# Nanobody replacements against a DUF4157 domain

The target is a DUF4157 domain-containing protein from Orenia metallireducens, and the sequence used may be just one domain of it. Its site combines helices with neighbouring loops.

Target: MQLRHVKKTAKKAGIGLKGVKVKIVRDPDLMGRDLYGYAGGNRIQLYPDAFSSRENLVKTLGHERMHIYQESIFGKPKDTTTLNKFEKAAYGSEEMWWDHYLNNKGK

Starting nanobody: QVQLQESGGGLVQAGGSLRLSCKASGISLSNPDMTWYRQAPGKERELVALIIGEVLTRTVDSVKGRFTISRDNVQNTVYLEMNNLKPEDTAVYYCNAWVTETMRHYWGQGTQVTVSS

Computed backbone of the complex, before any changes:
């Protein structure tokens, strides 16, 4: 779990991380808790479950990158309805990021 | 410093097409999230289309299938291709870049699109 590997993976997936501060949260007690990532401002945190597969890492990065954009446009969600819309859009992007990664794998 | 310049607006008949351009200087457009907004007289500015990274594009439902956003990293330009234009598309169109390094939005000055019936 190295930052260099994360940045290379994001680049292959077409996920723009320039200017994004990425932190890998290394806490074994978080494994298996279905905690993948968090985003706020220009920061992304990656939890242990995000590294369970290349697909999970790509999807987590794309998902959290979407939240950075959403927050920049709309601010933080202030009710459950808005939160659900943001999550639906972020989940809806995950296959697109993964498909792009697969088209560029081997680099 | 960072500057965005829209162009390509004008007067067009309903059913016609226009391509808007947003040329950037002072930043590379390969990184910023780019969004097109529009504002009709007496209305609030509304999001029309966005592009995040190289691949993620979205349009609002009212323009879905008619408008396409794209970027050209060699020309440092973002485009909005508008087809089958309708009178309700009449507005000033603005491009916006959100630059993650600065956590700032940058706006162009806007370009007028007028669709006559």
């Amino acid at each position: 779990m190295q930052l260099r590997h994360v940045k290379k993976t994001a680049k292959k997936a077409g996920i723009g991380l320039k200017g994004v501060k990425v932190k890998i949260v290394r806490d074994p007690d978080l494994m298996g808790r279905d905690l993948y990532g968090y985003a706020g401002g220009n920061r992304i945190q990656l939890y242990p479950d995000a590294f369970s597969s290349r697909e999970n890492l790509v999807k987590t990065l794309g998902h959290e990158r979407m939240h950075i954009y959403q927050e920049s446009i709309f601010g933080k969600p202030k009710d459950t309805t808005t939160l659900n819309k943001f999550e639906k859009a972020a989940y809806g992007s995950e296959e697109m990021w993964w498909d792009h990664y697969l088209n560029n794998k081997g680099k | 410093q960072v500057q965005l310049q829209e162009s390509g607006g004008g007067l067009v008949q309903a059913g016609g097409s226009l391509r808007l351009s947003c040329k950037a200087s002072g930043i590379s457009l390969s990184n910023p999230d780019m969004t097109w907004y529009r504002q009709a007289p007496g209305k609030e500015r509304e999001l029309v289309a966005l592009i995040i990274g190289e691949v993620l594009t979205r349009t609002v439902d009212s323009v879905k299938g008619r408008f396409t956003i794209s970027r050209d990293n060699v020309q440092n330009t973002v485009y909005l291709e508008m087809n089958n234009l309708k009178p309700e598309d009449t507005a000033v169109y603005y491009c916006n870049a959100w630059v993650t390094e600065t956590m700032r939005h940058y706006w162009g000055q806007g370009t007028q699109v007028t669709v006559s019936s």

Nothing here is measured: all structures and outcomes are computed predictions. Numbering is sequential along each chain, without an antibody scheme. Each design makes replacements in the best binder so far, called the reference.

## Design 1: p.Trp98Phe

Binder Trp98, in CDR3, has no assignable contacts because the starting design is not confidently placed. How does phenylalanine fare in the prediction?

Result: It fares better and becomes the reference. Phe98 packs against target Tyr69 and Ser72, where the smaller ring may fit more easily.

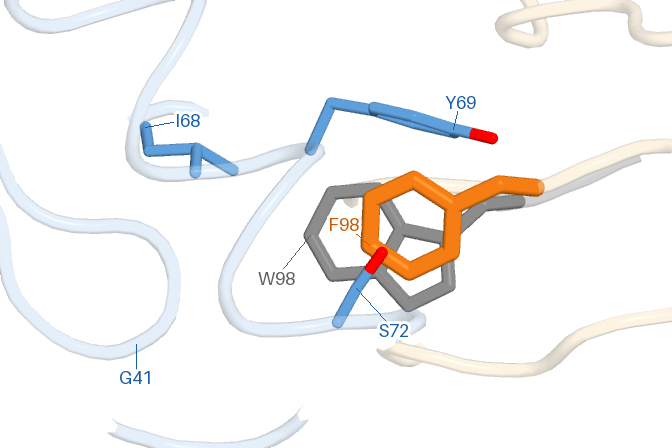
p.Trp98Phe near target Ile68, Tyr69 and Ser72, with the old side chain gray, the new one orange and target residues blue. Throughout, dashed lines are the polar contacts of just the one model drawn; the text goes by what most predictions agree on, which may be fewer bonds.

## Design 2: p.Ile52Arg

Binder Ile52, in CDR2, rests against target Arg65, Met66, Tyr69 and Trp97. Is arginine a predicted gain or loss?

Result: Seemingly a large loss, with no reliable pose. A long, positive side chain probably suits neither this largely hydrophobic patch nor the nearby Arg65.

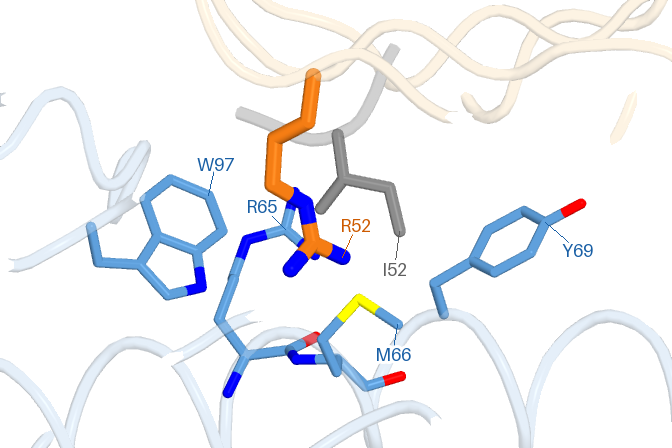
p.Ile52Arg, overlaid on the reference pose, with target Arg65, Met66, Tyr69 and Trp97.

## Design 3: p.Leu56Phe and p.His105Leu

Leu56 in CDR2 touches target Met66, Ser93, Met96 and Trp97. His105 in CDR3 hydrogen-bonds to target Ser72 and packs against it and Ile73. What happens to predicted binding?

Result: It probably deteriorates sharply, and placement becomes uncertain. Crowding by the ring or loss of histidine's hydrogen bonds could be responsible.

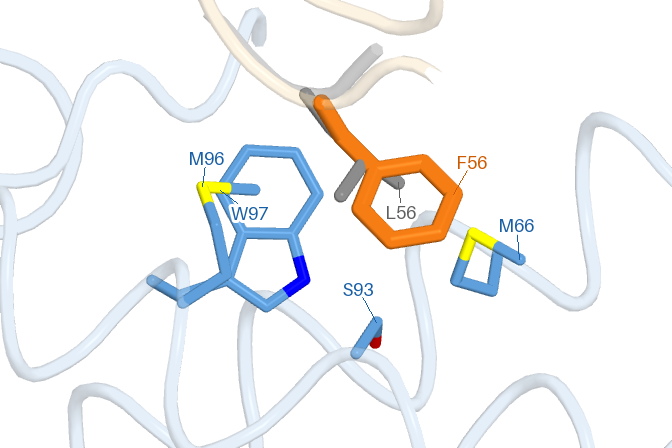
p.Leu56Phe with target Met66, Ser93, Met96 and Trp97.

## Design 4: p.Ile52Gln and p.His105Ile

Ile52 occupies the patch around target Tyr69, while His105 hydrogen-bonds to target Ser72. How is the computed favourability of binding affected?

Result: It is about the same, and the reference stays. Gln52 retains only Trp97, and Ile105 packs on Ser72 and Ile73 without hydrogen bonds. Elsewhere, binder Leu50 gains target Met66 as Leu56 loses it, and binder Phe98 reaches Ile68. Such repacking may offset the losses.

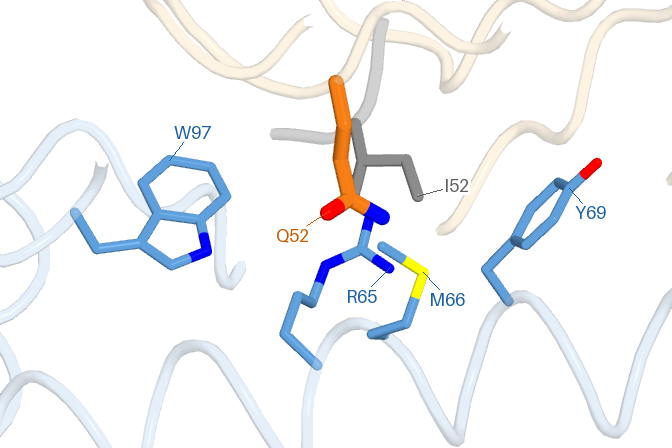
p.Ile52Gln with target Arg65, Met66, Tyr69 and Trp97.

## Design 5: p.Val55Arg and p.Thr100Glu

Val55 in CDR2 contacts target Gly14, Trp97 and His100. Thr100 in CDR3 touches target Val20 and hydrogen-bonds to the Lys18 backbone. What is the expected outcome?

Result: Probably much diminished binding, without a dependable pose. Both replacements bring long, charged side chains to compact positions, and either could be at fault.

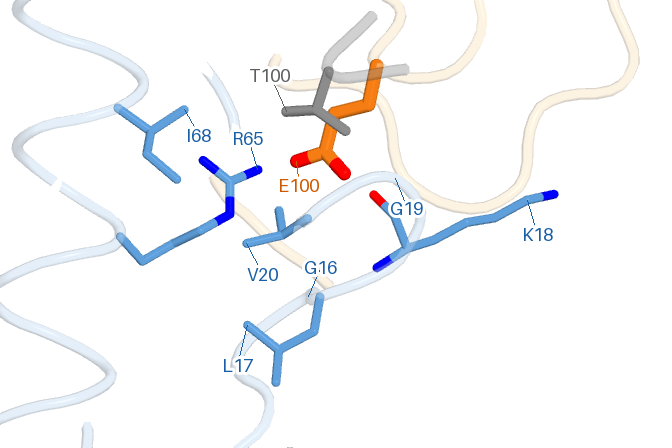
p.Thr100Glu, overlaid on the reference pose, with target Lys18, Gly19, Val20 and Ile68.

## Design 6: p.Asp33Glu

Asp33 in CDR1 forms a salt bridge with target Arg65 and leans on Tyr69. How does glutamate fare in the model?

Result: It fares far worse and cannot be placed with confidence. The charge is unchanged, so the extra methylene probably spoils a tight geometry.

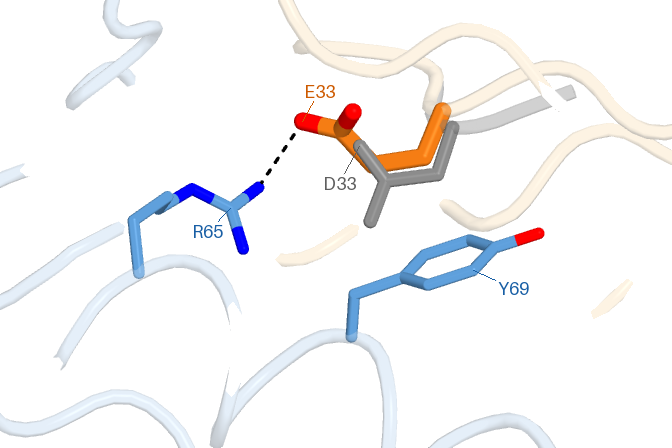
p.Asp33Glu with target Arg65 and Tyr69.

## Design 7: p.Asn31Asp and p.Thr100Val

Asn31 in CDR1 touches target Lys18, while Thr100 hydrogen-bonds to that lysine's backbone and contacts Val20. Is this pair a predicted gain or loss?

Result: Seemingly a gain, and both replacements enter the reference. Asp31 adds a salt bridge to Lys18. Val100 gives up the hydrogen bond and packs against target Val20 and Asn42, while binder Glu101 loses contact with Lys18. Charge pairing and nonpolar packing may each help.

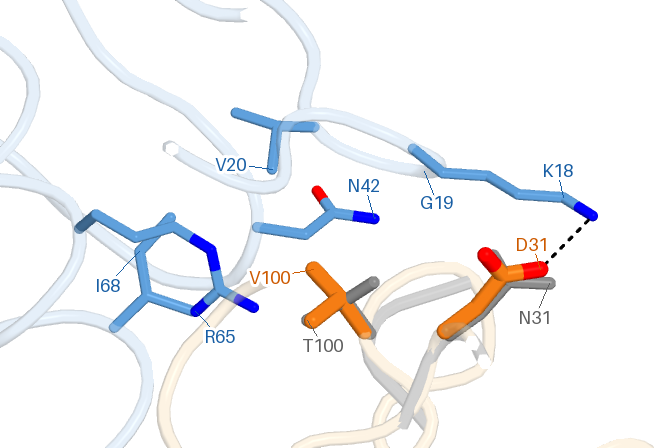
p.Thr100Val and p.Asn31Asp with target Lys18, Val20 and Asn42.

## Design 8: p.Arg58Tyr and p.Met103Thr

Arg58 in CDR2 hydrogen-bonds to the backbone of target Gly92 and touches Ser93. Met103 in CDR3 lies on target Gly41 and Asn42. What happens to modelled binding?

Result: It probably deteriorates greatly. Tyr58 exchanges the hydrogen bond for packing on target Met66 and Ala89, and Thr103 reaches only Asn42. Either long, flexible original may be missed.

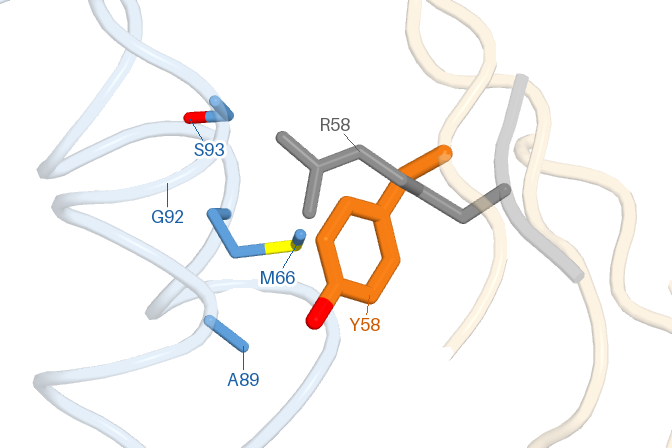
p.Arg58Tyr with target Met66, Ala89, Gly92 and Ser93.

## Design 9: p.Asp31Leu

Binder Asp31 both packs and pairs its charge with target Lys18. How does leucine affect the predicted favourability of binding?

Result: It goes down. Leu31 keeps the packing but cannot form the salt bridge, which suggests that the negative charge itself is useful.

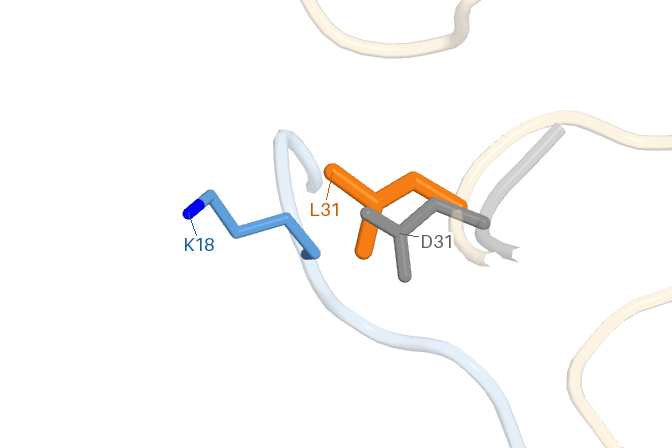
p.Asp31Leu with target Lys18.

## Design 10: p.Gly53Asn

Gly53 in CDR2 only grazes target Gly14, Gly16 and Arg65. What is the expected outcome of asparagine?

Result: Probably much diminished binding. Asn53 hydrogen-bonds to the Gly14 and Gly16 backbones and touches target Ile15. However, binder Ile52 loses Arg65 and Met66, and binder Glu54 loses its backbone hydrogen bond to Gly14. The added side chain appears to displace its neighbours.

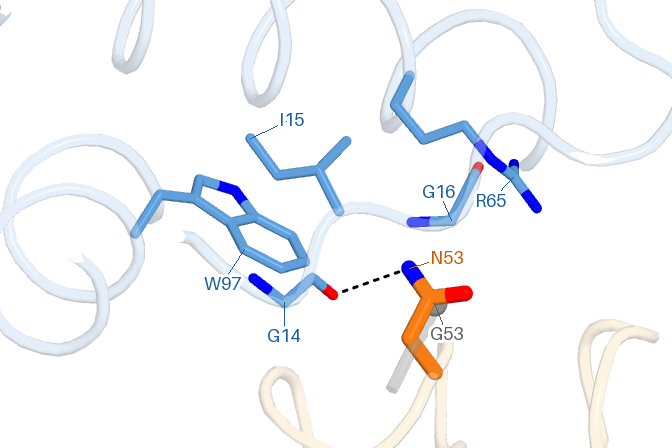
p.Gly53Asn with target Gly14, Ile15, Gly16 and Arg65.

## Design 11: p.Gly53Val

Binder Gly53 lies lightly against the target loop at Gly14 and Gly16. How does nonpolar valine fare in the prediction?

Result: It fares far worse, with no trustworthy pose. Since polar and nonpolar replacements both suffer, the position probably needs glycine's small size or backbone freedom.

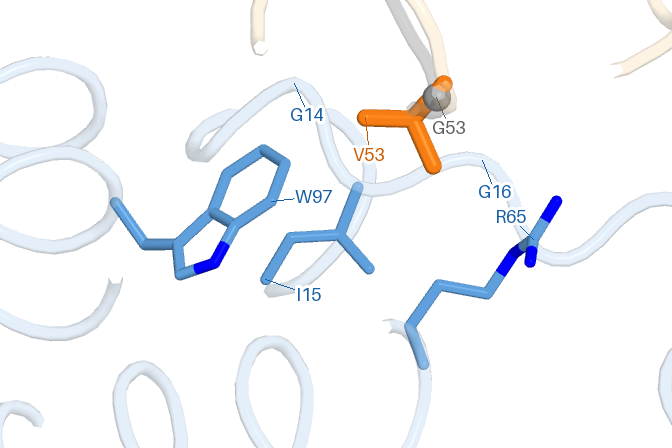
p.Gly53Val with target Gly14, Ile15, Gly16 and Arg65.

## Design 12: p.Leu56Gln and p.Val100Ile

Leu56 sits among target Met66, Ser93, Met96 and Trp97, and Val100 against target Val20 and Asn42. Is the pair a computed gain or loss?

Result: Seemingly a loss. Gln56 hydrogen-bonds to the Ser93 backbone but leaves Met66, while Ile100 adds target Gly19 and Ile68. Binder His105 also loses Ile73. Placing an amide among hydrophobic residues may cost more than the new contacts repay, though neither replacement is isolated.

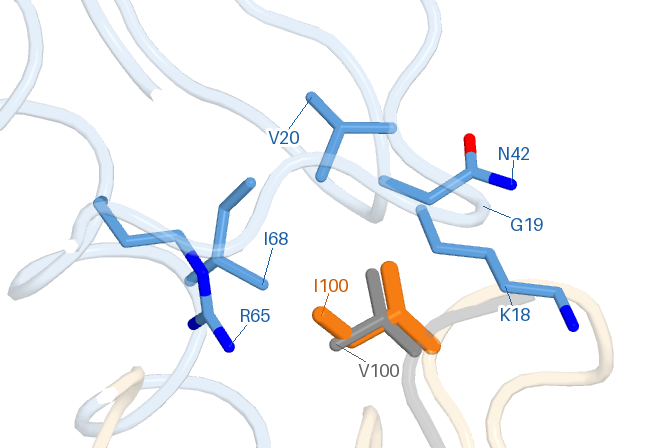
p.Val100Ile with target Gly19, Val20, Asn42 and Ile68.

## Design 13: p.Glu54Phe

Glu54 in CDR2 touches target Gly14, and their backbones share a hydrogen bond. What happens to predicted binding with phenylalanine?

Result: It probably stays level, and the reference is kept. Phe54 preserves that bond and spreads onto target Ile15 and Gly16. The backbone seems to matter more here than the side chain.

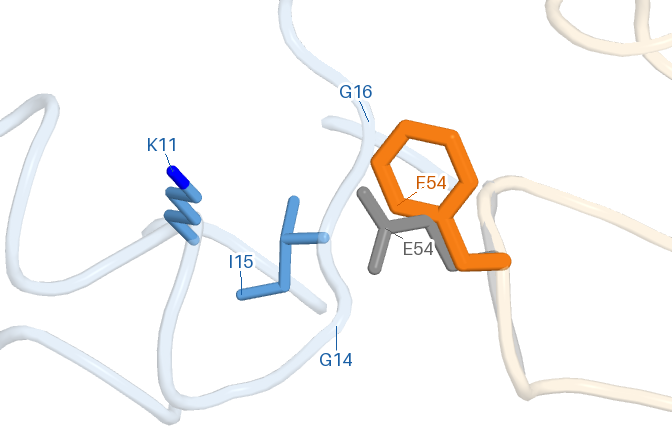
p.Glu54Phe with target Lys11, Gly14, Ile15 and Gly16.

## Design 14: p.Leu56Phe and p.Phe98Arg

Leu56 nestles by target Met96 and Trp97, and Phe98 now rests on target Ser72. How is the modelled favourability of binding affected?

Result: It goes down steeply, and the pose is unresolved. Phe56 again accompanies a large loss, hinting at crowding, but exchanging the ring at 98 for a positive charge could also explain it.

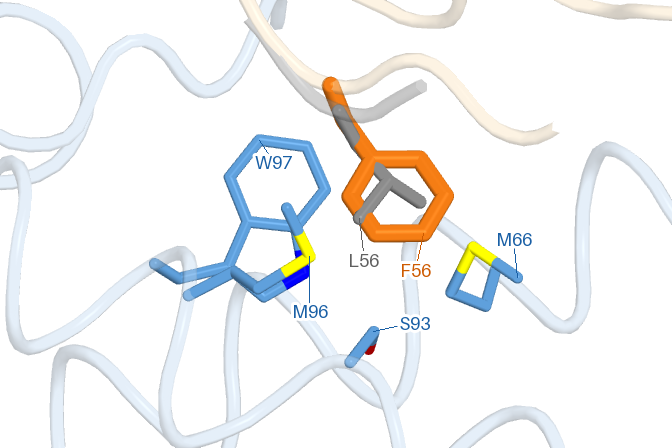
p.Leu56Phe with target Met66, Ser93, Met96 and Trp97.

## Design 15: p.Leu56Ile and p.Met103His

Leu56 contacts target Met66, Ser93, Met96 and Trp97, while Met103 covers target Gly41 and Asn42. What is the expected outcome?

Result: Probably much diminished binding. Ile56 loses Met66, His103 loses Asn42, and binder Val100 shifts from target Val20 to Ile68. Shape may matter at either position, but these modest changes do not clearly explain so large a drop.

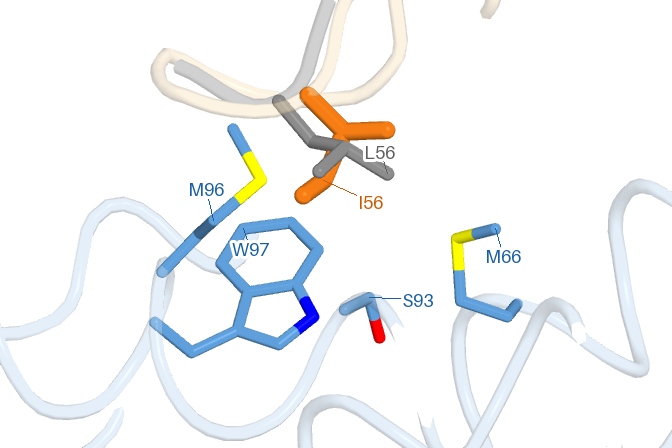
p.Leu56Ile with target Met66, Ser93, Met96 and Trp97.

## Design 16: p.Ile52Val

Binder Ile52 packs against target Arg65, Met66, Tyr69 and Trp97. How does valine, one carbon smaller, fare in the prediction?

Result: It fares far better and becomes the reference. Val52 keeps all but Trp97. Binder Glu54 gains target Gly16 and binder Val100 gains Gly19, although His105 loses Ile73. Less bulk may let the loops settle closer, consistent with arginine's poor showing and glutamine's neutral one in a pair.

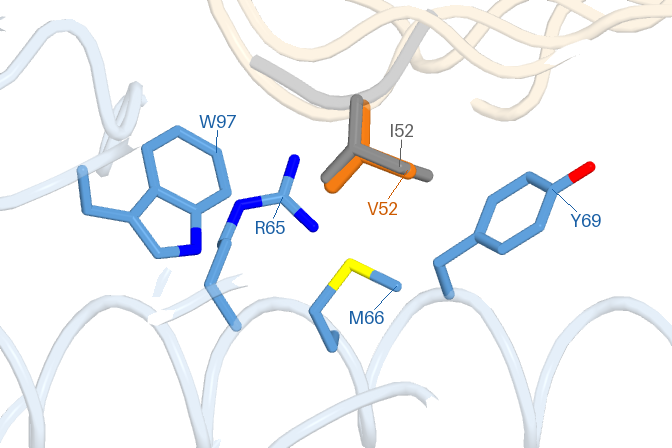
p.Ile52Val with target Arg65, Met66, Tyr69 and Trp97.

## What this target wants

The best design carries p.Asn31Asp, p.Ile52Val, p.Trp98Phe and p.Thr100Val. It is predicted to bind far better than the start, with a confident interface.

Final nanobody: QVQLQESGGGLVQAGGSLRLSCKASGISLSDPDMTWYRQAPGKERELVALIVGEVLTRTVDSVKGRFTISRDNVQNTVYLEMNNLKPEDTAVYYCNAFVVETMRHYWGQGTQVTVSS

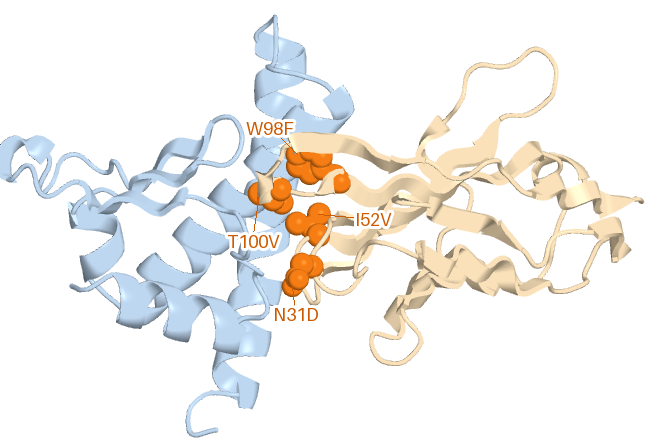
The final complex, target pale blue and binder pale orange, with side chains that differ from the start as orange spheres.

In CDR1, the predictions favor short acidic side chains: Asp31 for target Lys18 and Asp33 for target Arg65. Binder Thr35 supplies a hydrogen bond to target Tyr69.

In CDR2, they favor compact Val52 against target Arg65, Met66 and Tyr69, with glycine at 53. Binder residues 54 and 55 hydrogen-bond backbone to backbone with target Gly14. Position 54 tolerates a ring, although Glu54 ends up paired with target Lys11. Val55 and Leu56 pack against target Met96 and Trp97.

In CDR3, they favor Phe98 over tryptophan beside target Ser72, and retain Val100 by Val20, Met103 by Gly41 and Asn42, and His105 by Ser72.

The predictions argue against arginine at 52, added bulk at 53, a longer acid at 33 and removing the charge at 31. Replacing Val55, Leu56, Arg58 or Met103 also looks risky, though that evidence comes only from paired replacements.